# A nanobody on the toxin YoeB: which side chains suit the site?

What is the target? It is a putative mRNA interferase YoeB from the bacterium Cruoricaptor ignavus, and the chain shown may be only one domain of it. YoeB proteins are the toxin halves of bacterial toxin-antitoxin pairs, and they cut mRNA. The binder is a nanobody, a single antibody domain that reaches its target through three loops. Residues are numbered sequentially along each chain.

Target sequence: MGQYFIEYSKRAAKDLKSLSTSSSPAIKKKIENLLEELENHPRKGIGSPERLKYYNGEIYSRTINKKDRLVYEILESEKVIIVVQFLGHYDDK

Starting nanobody: QVQLVESGGGLVQPGRSLRLSCAASGYSIEFNKMAWYRQAPGKQRELVASISLFDETDYADSVKGRFTISRDNGKNTVYLQMNSLKPEDTAVYYCNVINKRYWGQGTQVTVSS

Here is the predicted structure of the unmutated complex.
């Protein structure tokens, strides 16, 4: 039931600025929907959430498009989501 | 600590304009969905306008075409430009980060002849 607070890494903030100027309205809307879901239910929803198991912490990825995945870490005890990136793929091996 | 401070309200005649400001501190408004709400006496708070992290805006039907939400991330401030004010716009106006519980004190807007 709790609401999560989203924080952005330096890379994620840079990615968002790039997306703001370069992406289609459809992609922007999907990103907005993804972020809203993280605030409310970060483990399920659109973009095929996938737990990334090779890293320390509770890290997921969700699909934005063929090239780009939203990567984020859930800090459950603090109710914080750290968004790591929006552009490219995260190494999960 | 998070603090939201609204300003710019006042008493104005119908048809006039006001610009409200919401200065945030202890919290960055960049990359967050921000909103203005209003509450008239005896009524529930209602969403007036919102602005997404990509500057996409949405408005209540009653204010569409008359009000404009905007923001200045460098000043960490959200604005509401209110044109063609009507008596029905009389309310206390609050800014808020959507899905967060941070509210300011509000600013009173009174539209009367």
């Amino acid at each position: 039931m709790g609401q999560y607070f989203i924080e952005y890494s330096k890379r994620a903030a840079k990615d968002l600025k790039s997306l703001s100027t370069s992406s289609s309205p459809a992609i922007k809307k999907k990103i907005e929907n993804l972020l809203e879901e993280l605030e409310n239910h970060p483990r399920k929803g659109i973009g095929s959430p996938e737990r990334l198991k090779y890293y320390n912490g509770e890290i997921y990825s969700r699909t934005i498009n063929k090239k780009d995945r939203l990567v984020y870490e859930i800090l459950e005890s603090e109710k914080v989501i750290i968004v790591v990136q929006f552009l490219g793929h995260y190494d999960d091996k | 600590q998070v603090q939201l401070v609204e300003s710019g309200g006042g008493l104005v005649q119908p048809g006039r304009s006001l610009r409200l400001s919401c200065a945030a501190s202890g919290y960055s408004i960049e990359f967050n969905k921000m909103a203005w709400y209003r509450q008239a006496p005896g009524k529930q708070r209602e969403l007036v306008a919102s602005i997404s992290l990509f500057d996409e805006t949405d408005y209540a039907d009653s204010v569409k075409g008359r009000f404009t939400i905007s923001r200045d991330n460098g000043k960490n401030t959200v604005y509401l430009q209110m044109n063609s004010l009507k008596p029905e716009d009389t309310a206390v106006y609050y800014c808020n980060v959507i899905n967060k519980r941070y509210w300011g004190q509000g600013t009173q807007v009174t539209v009367s002849s």

Where does the nanobody sit? It covers a strand with Phe5, Ile6, Glu7 and Tyr8, the neighboring Gln3 and Tyr4, and helices carrying Ala13, Leu16, Lys17, Ser20, Lys28, Ile31, Glu32, Leu35, Glu36 and Glu39. The site therefore mixes greasy patches with a row of acids. In the starting model, the binder's Phe31 and Phe54 fill the greasy ground around Leu16, while its Tyr27 and Lys100 lie against Phe5.

How far can the results be trusted? Structures and outcomes alike are computed, not measured, so every statement about binding is a prediction. Each mutant is compared with the reference, meaning the best design so far.

## The starting contacts of the three loops

What if Glu30, in the first loop, loses its charge through the swap Glu30Leu?

Result: The mutant is predicted to destabilize the complex, so the reference stays. Glu30 forms a salt bridge with the target's Lys17. Leucine cannot do that, which may explain the drop, but the model settles on no placement it trusts, so the new contacts are unknown.

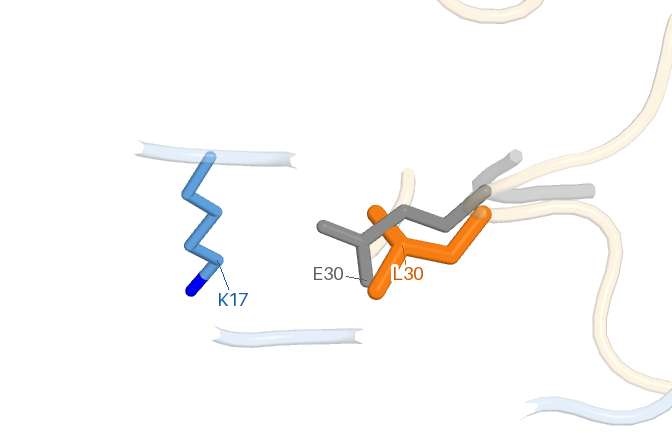
Glu30Leu beside the target's Lys17, with the old side chain in gray, the new one in orange and the target in blue. In every panel, a dashed line is a polar contact in that particular model; the discussion ignores those that don't recur across predictions.

What if the second and third loops change together, through Phe54Tyr/Asn99Ile/Lys100Gly?

Result: This triple mutant is predicted to destabilize the complex, and the reference is kept. Phe54 sits among Leu16, Leu19, Ser20, Lys28, Ile31 and Glu32, Asn99 hydrogen-bonds to Glu39, and Lys100 rests on Phe5. Isoleucine cannot replace that hydrogen bond with its side chain, a possible cost. The mutant has no reliable pose, though, and the three swaps cannot be judged separately.

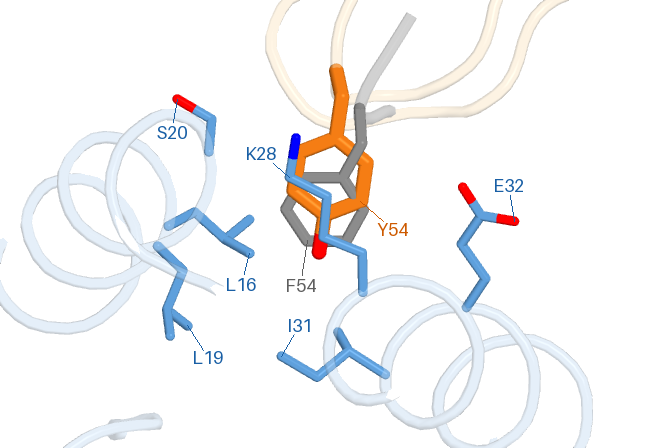
Phe54Tyr near the target's Leu16, Leu19, Ser20, Lys28, Ile31 and Glu32.

What if the first two loops take on new polar and charged groups, through Glu30Asn/Phe31Asp/Ser52Arg?

Result: The combination is predicted to destabilize the complex and is not carried forward. Phe31 nestles against Tyr8, Ala13, Leu16 and Lys17, while Ser52 hydrogen-bonds to Glu32. A charged aspartate is probably a poor replacement for an aromatic ring beside Ala13 and Leu16. No trustworthy pose shows what the new residues touch, and the blame cannot be divided.

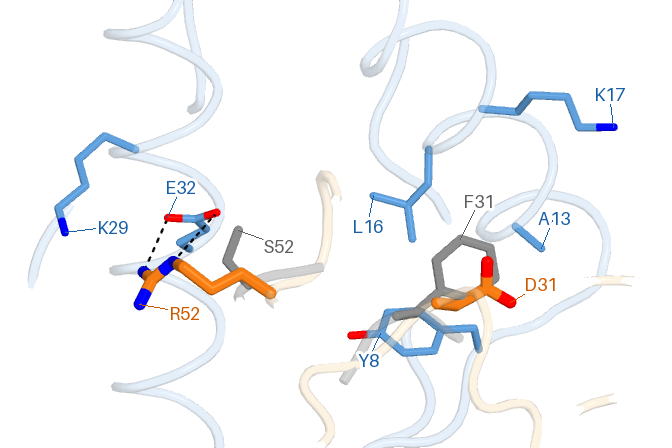
Phe31Asp and Ser52Arg near the target's Tyr8, Ala13, Leu16, Lys17, Lys29 and Glu32.

What if Phe31 keeps its ring but gains a hydroxyl, through Phe31Tyr?

Result: Even this small swap is predicted to destabilize the complex, leaving the reference in place. The ring it alters lies against Tyr8, Ala13, Leu16 and Lys17. The added polar group may fit less comfortably there, but without a dependable pose the contacts offer no explanation.

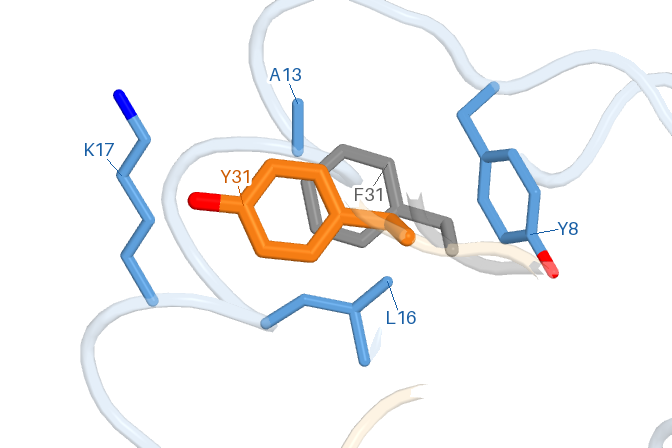
Phe31Tyr near the target's Tyr8, Ala13, Leu16 and Lys17.

What if the same position stays greasy but loses its ring, through Phe31Leu?

Result: Again the mutant is predicted to destabilize the complex, and the reference holds. Leucine is hydrophobic but smaller than phenylalanine and not aromatic, so it probably covers Tyr8, Ala13, Leu16 and Lys17 less fully. That remains an inference, since the mutant's pose is not reliable.

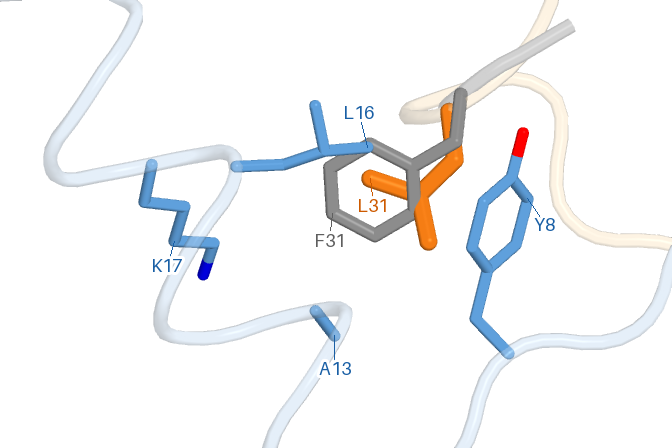
Phe31Leu near the target's Tyr8, Ala13, Leu16 and Lys17.

## The third loop near Phe5 and Glu39

What if one second-loop swap joins two in the third loop, as Glu56Thr/Ile98Val/Lys100Asn?

Result: This mutant is predicted to stabilize the complex and becomes the new reference. Residue 56 still only grazes Glu32, and residue 98 still only grazes Glu39. Asn100 leaves Phe5 and brushes Met1, while the binder's Arg101 and Tyr102 move onto Phe5. Leu53 gives up its contact with Glu32. Removing the negative charge of Glu56 near Glu32 may help, but no mutant isolates any of the three swaps.

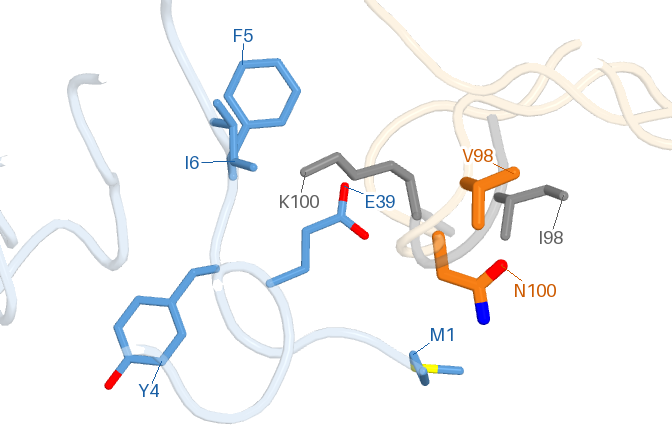
Lys100Asn and Ile98Val near the target's Met1, Tyr4, Phe5, Ile6 and Glu39.

What if Arg101, now resting on Phe5, is cut back through Arg101Gly?

Result: The swap is predicted to leave the stability of the complex about the same, and the reference is retained. Gly101 has no lasting contact with the target, and Tyr27 also leaves Phe5. In exchange, Asn100 settles on Phe5 and Asn99 on Glu39. These gains may offset the losses.

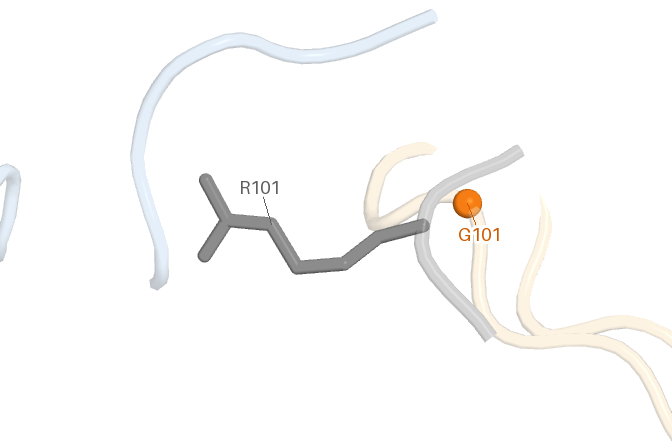
Arg101Gly, with the old binder laid onto the new pose and no target residue close enough to be drawn.

What if Asn99 becomes a longer, negatively charged residue, through Asn99Glu?

Result: The mutant is predicted to destabilize the complex, so nothing changes in the reference. Asn99 lightly touches Gly2, Tyr4 and Phe5, whereas Glu99 holds no steady contact. A negative charge is probably unwelcome in a loop that also runs close to the target's Glu39.

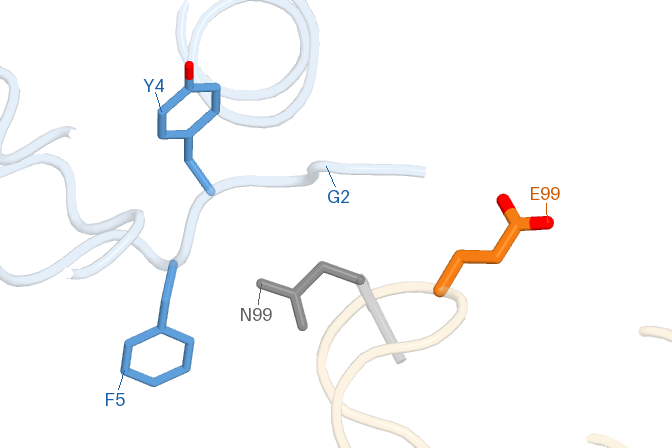
Asn99Glu near the target's Gly2, Tyr4 and Phe5.

What if the acid at that position is shorter, closer in size to asparagine, as in Asn99Asp?

Result: This swap is predicted to destabilize the complex strongly, and the reference stands. Aspartate nearly matches asparagine in size, so the new charge is the likelier problem. How the light contacts with Gly2, Tyr4 and Phe5 change is unknown, because the model finds no convincing pose.

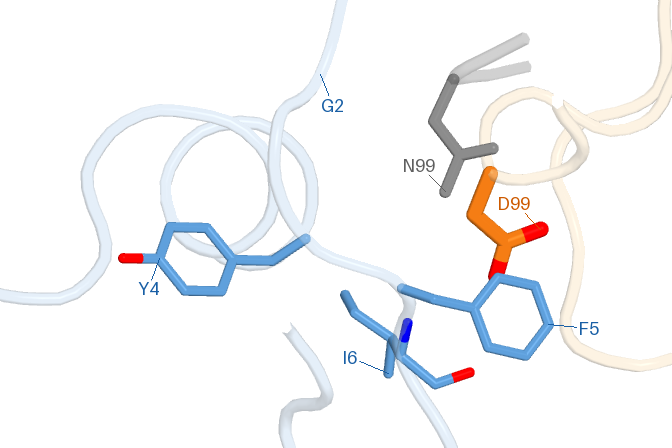
Asn99Asp laid onto the earlier design's pose, near the target's Gly2, Tyr4, Phe5 and Ile6.

## From Phe5 across to Leu16

What if both first-loop aromatics change at once, through Tyr27Val/Phe31Tyr?

Result: The pair is predicted to destabilize the complex and is set aside. Val27 loses Tyr27's contact with Phe5, probably because it is smaller and has no ring. Tyr31 keeps its backbone hydrogen bond to Tyr8 and its place against Tyr8, Leu16 and Lys17, but leaves Ala13. On Phe5, Val97 and Asn100 replace Arg101 and Tyr102. The separate cost of each swap is not shown.

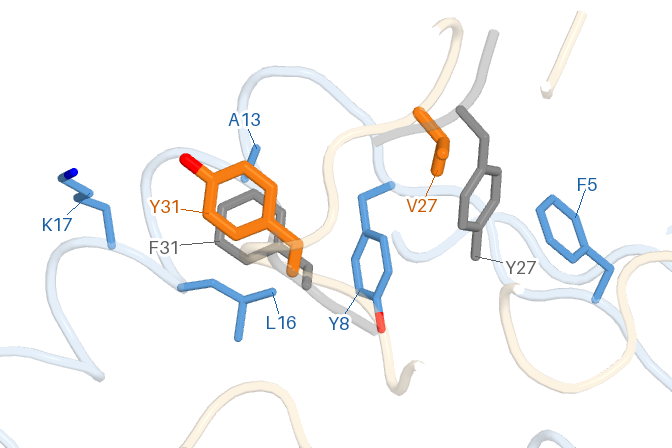
Phe31Tyr and Tyr27Val near the target's Phe5, Tyr8, Ala13, Leu16 and Lys17.

What if a charge enters the second loop and a large ring enters the third, through Leu53Lys/Asn100Trp?

Result: A strong destabilization of the complex is predicted, and the reference is unchanged. Leu53 lies against Leu16 and Leu35, where a charged lysine is probably a poor match. Asn100 only brushes Met1. With no dependable pose and two swaps made together, the share of each is unknown.

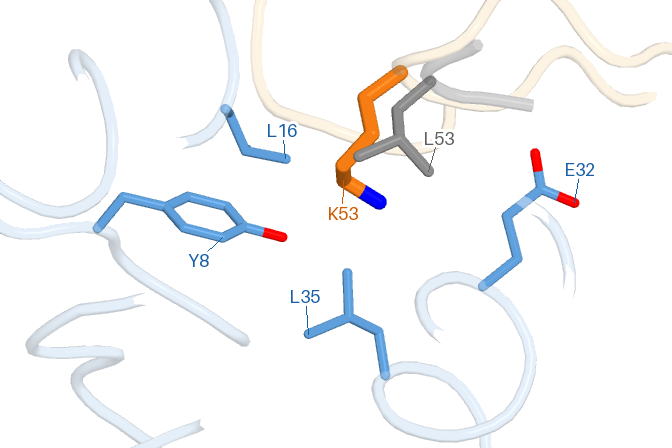
Leu53Lys near the target's Tyr8, Leu16, Glu32 and Leu35.

What if Leu53 is replaced by another greasy residue, through Leu53Met?

Result: This gentler swap is still predicted to destabilize the complex, so leucine remains in the reference. Met53 rests on Leu16 and Leu35 just as Leu53 does. The listed contacts therefore do not explain the drop.

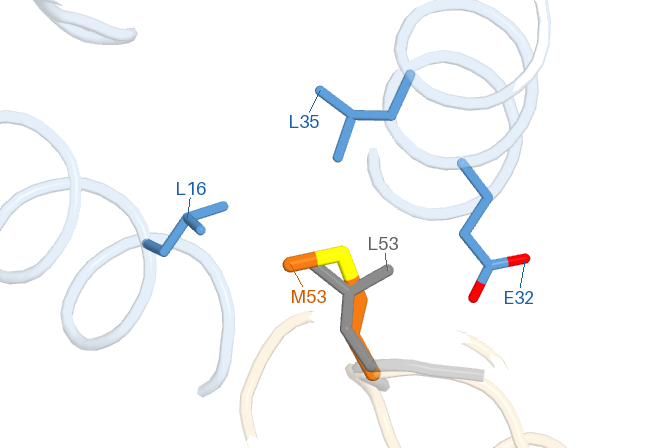
Leu53Met near the target's Leu16, Glu32 and Leu35.

## The first loop between strand and helix

What if two neighbors in the first loop get longer or broader side chains, through Asn32Gln/Lys33Arg?

Result: The double mutant is predicted to stabilize the complex strongly, and it becomes the new reference. Asn32 only skims Ile6, whereas the Gln32 side chain hydrogen-bonds to Ile6's backbone. Lys33 has no steady contact, but Arg33 forms a salt bridge with Glu39, a natural pairing of opposite charges. Elsewhere, Leu53 reaches Glu32, Val97 reaches Phe5 and Asn99 reaches Gln3, while Phe31 leaves Ala13 and both Arg101 and Tyr102 leave Phe5. The swaps arrive together, so neither can claim the gain alone.

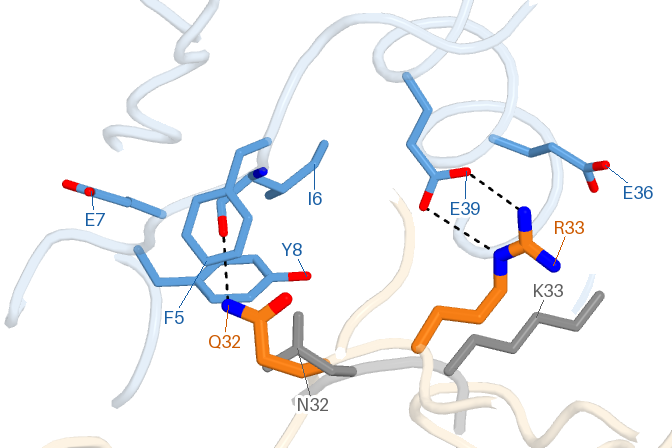
Asn32Gln and Lys33Arg near the target's Phe5, Ile6, Glu7, Tyr8, Glu36 and Glu39.

What if Phe31Tyr is tried again, now in this changed setting?

Result: This time the swap is predicted to make little difference to the stability of the complex, and the reference keeps phenylalanine. Tyr31 retains the contacts with Tyr8, Leu16 and Lys17, and its side chain adds a hydrogen bond to Lys17's backbone. Leu53, however, loses Glu32. The gain and the loss may roughly cancel.

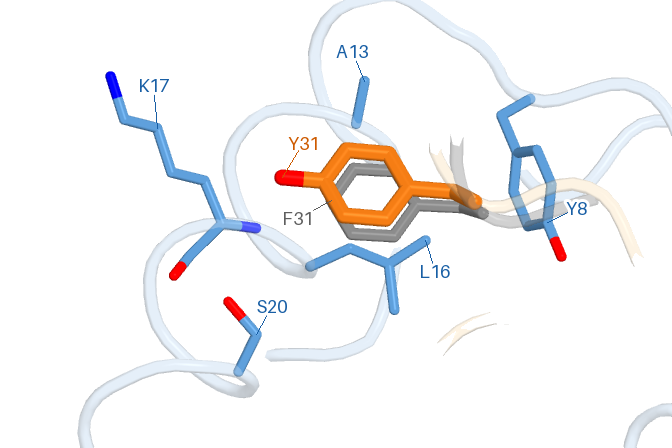
Phe31Tyr near the target's Tyr8, Ala13, Leu16, Lys17 and Ser20.

## Second and third loops along the helix and strand

What if three greasy contact residues change together, through Leu53Ser/Phe54His/Val97Met?

Result: The triple mutant is predicted to destabilize the complex strongly and is not adopted. Leu53 touches Leu16, Glu32 and Leu35; Phe54 touches Ser20, Lys28, Ile31 and Glu32; Val97 touches Phe5. Serine and histidine are more polar than the residues they replace, which probably weakens the greasy contacts. No reliable pose confirms this, and the three effects cannot be separated.

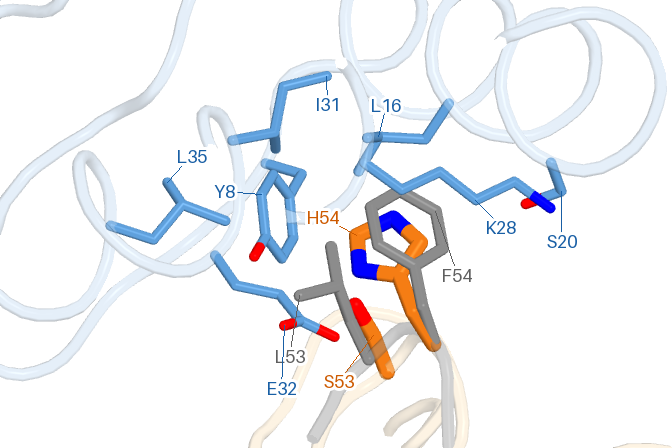
Phe54His and Leu53Ser laid onto the earlier design's pose, near the target's Tyr8, Leu16, Ser20, Lys28, Ile31, Glu32 and Leu35.

What if the third loop is stiffened through Asn100Pro?

Result: This single swap is predicted to destabilize the complex strongly, and the reference stays. Asn100 lies against Phe5, but Pro100 has no steady contact. Phe31 also loses Tyr8, and Gln32 loses its hydrogen bond to Ile6. New contacts from Phe54 to Leu16 and from Asn99 to Glu39 do not make up for this. Proline's rigidity may prevent the loop from keeping its shape.

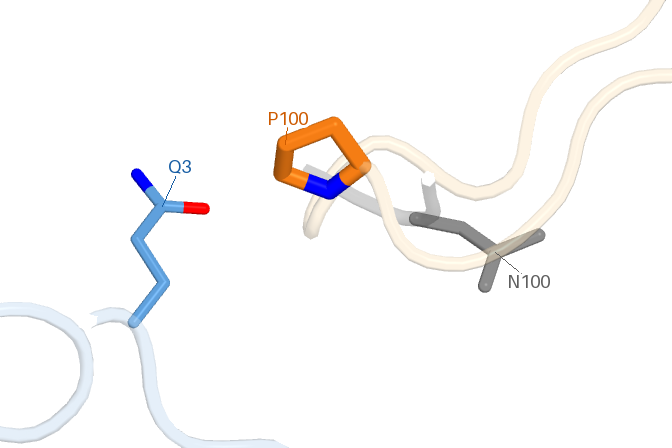
Asn100Pro, with the old binder laid onto the new pose, near the target's Gln3.

What if Ser52 gains one methyl group, through Ser52Thr?

Result: The mutant is predicted to stabilize the complex and becomes the new reference. Thr52 keeps both the hydrogen bond to Glu32 and the close contact with it. Phe31 regains Ala13, while Leu53 leaves Glu32. Threonine keeps the hydroxyl and adds a little bulk, which may suit this spot.

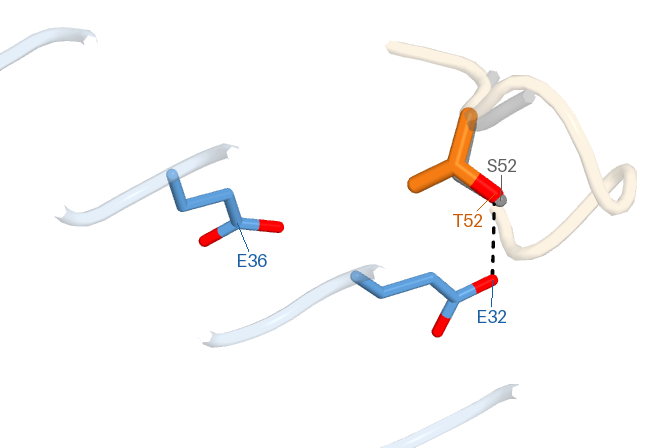
Ser52Thr near the target's Glu32 and Glu36.

What if all three loops change, through Phe31Gly/Leu53Pro/Asn100Leu?

Result: A strong destabilization of the complex is predicted, and the reference remains. Gly31 keeps the backbone hydrogen bond to Tyr8 but, lacking a side chain, loses the contacts with Ala13, Leu16 and Lys17. Pro53 holds Leu16 but not Leu35, and Leu100 still rests on Phe5. Arg33 leaves Glu36, and Asn99 loses its hydrogen bond to Glu39's backbone. New contacts from Phe54 to Leu16 and Thr56 to Glu32 do not compensate. The missing ring is a plausible cause, but the swaps are not separated.

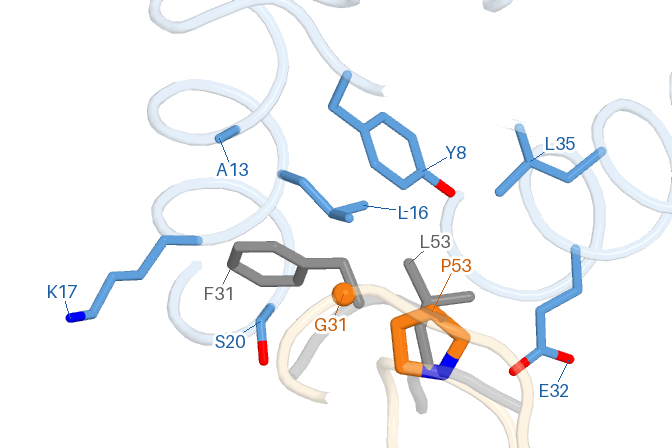
Phe31Gly and Leu53Pro near the target's Tyr8, Ala13, Leu16, Lys17, Ser20, Glu32 and Leu35.

## The whole interface

Which design is best overall? It is the reference that gained Ser52Thr, and it is predicted to be far more stable in complex with the target than the starting design. It carries Asn32Gln, Lys33Arg, Ser52Thr, Glu56Thr, Ile98Val and Lys100Asn.

Best design: QVQLVESGGGLVQPGRSLRLSCAASGYSIEFQRMAWYRQAPGKQRELVASITLFDTTDYADSVKGRFTISRDNGKNTVYLQMNSLKPEDTAVYYCNVVNNRYWGQGTQVTVSS

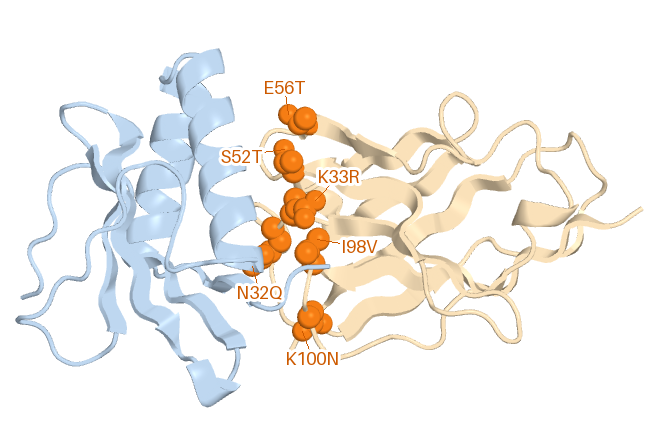
The whole final complex, with the target in pale blue, the binder in pale orange and the side chains that differ from the start as orange spheres.

What does this target want from a binder? Around Leu16, the predictions favor greasy side chains of a particular shape. Position 31 suits phenylalanine: leucine alone is worse, and tyrosine ranges from worse to neutral depending on its setting. Position 53 suits leucine, since even methionine costs stability. Phe54 looks valuable, but its replacements were tested only in company.

Facing the target's acids, the predictions favor partners that are positive or neutral and polar. Arg33 pairs with Glu39, though its benefit cannot be separated from that of Gln32, which bonds to Ile6's backbone. Thr52, tested alone, improves on serine beside Glu32. Thr56 also hydrogen-bonds to Glu32 in the final model, but it arrived with two other swaps.

In the third loop, asparagine is favored at position 99, where its side chain finally bonds to the backbones of Tyr4 and Glu39. Both acids tested there alone are worse. At position 100, asparagine rests on Phe5 and proline is best avoided; glycine, tryptophan and leucine also appear in weaker designs, but never alone. Position 101 seems tolerant, as glycine changes little.

Two doubts remain. Tyr27 lies on Phe5, yet its only replacement, valine, came with another swap. Glu30Leu is worse in the starting design, but the final model shows no Glu30 contact, so the importance of its salt bridge is unclear.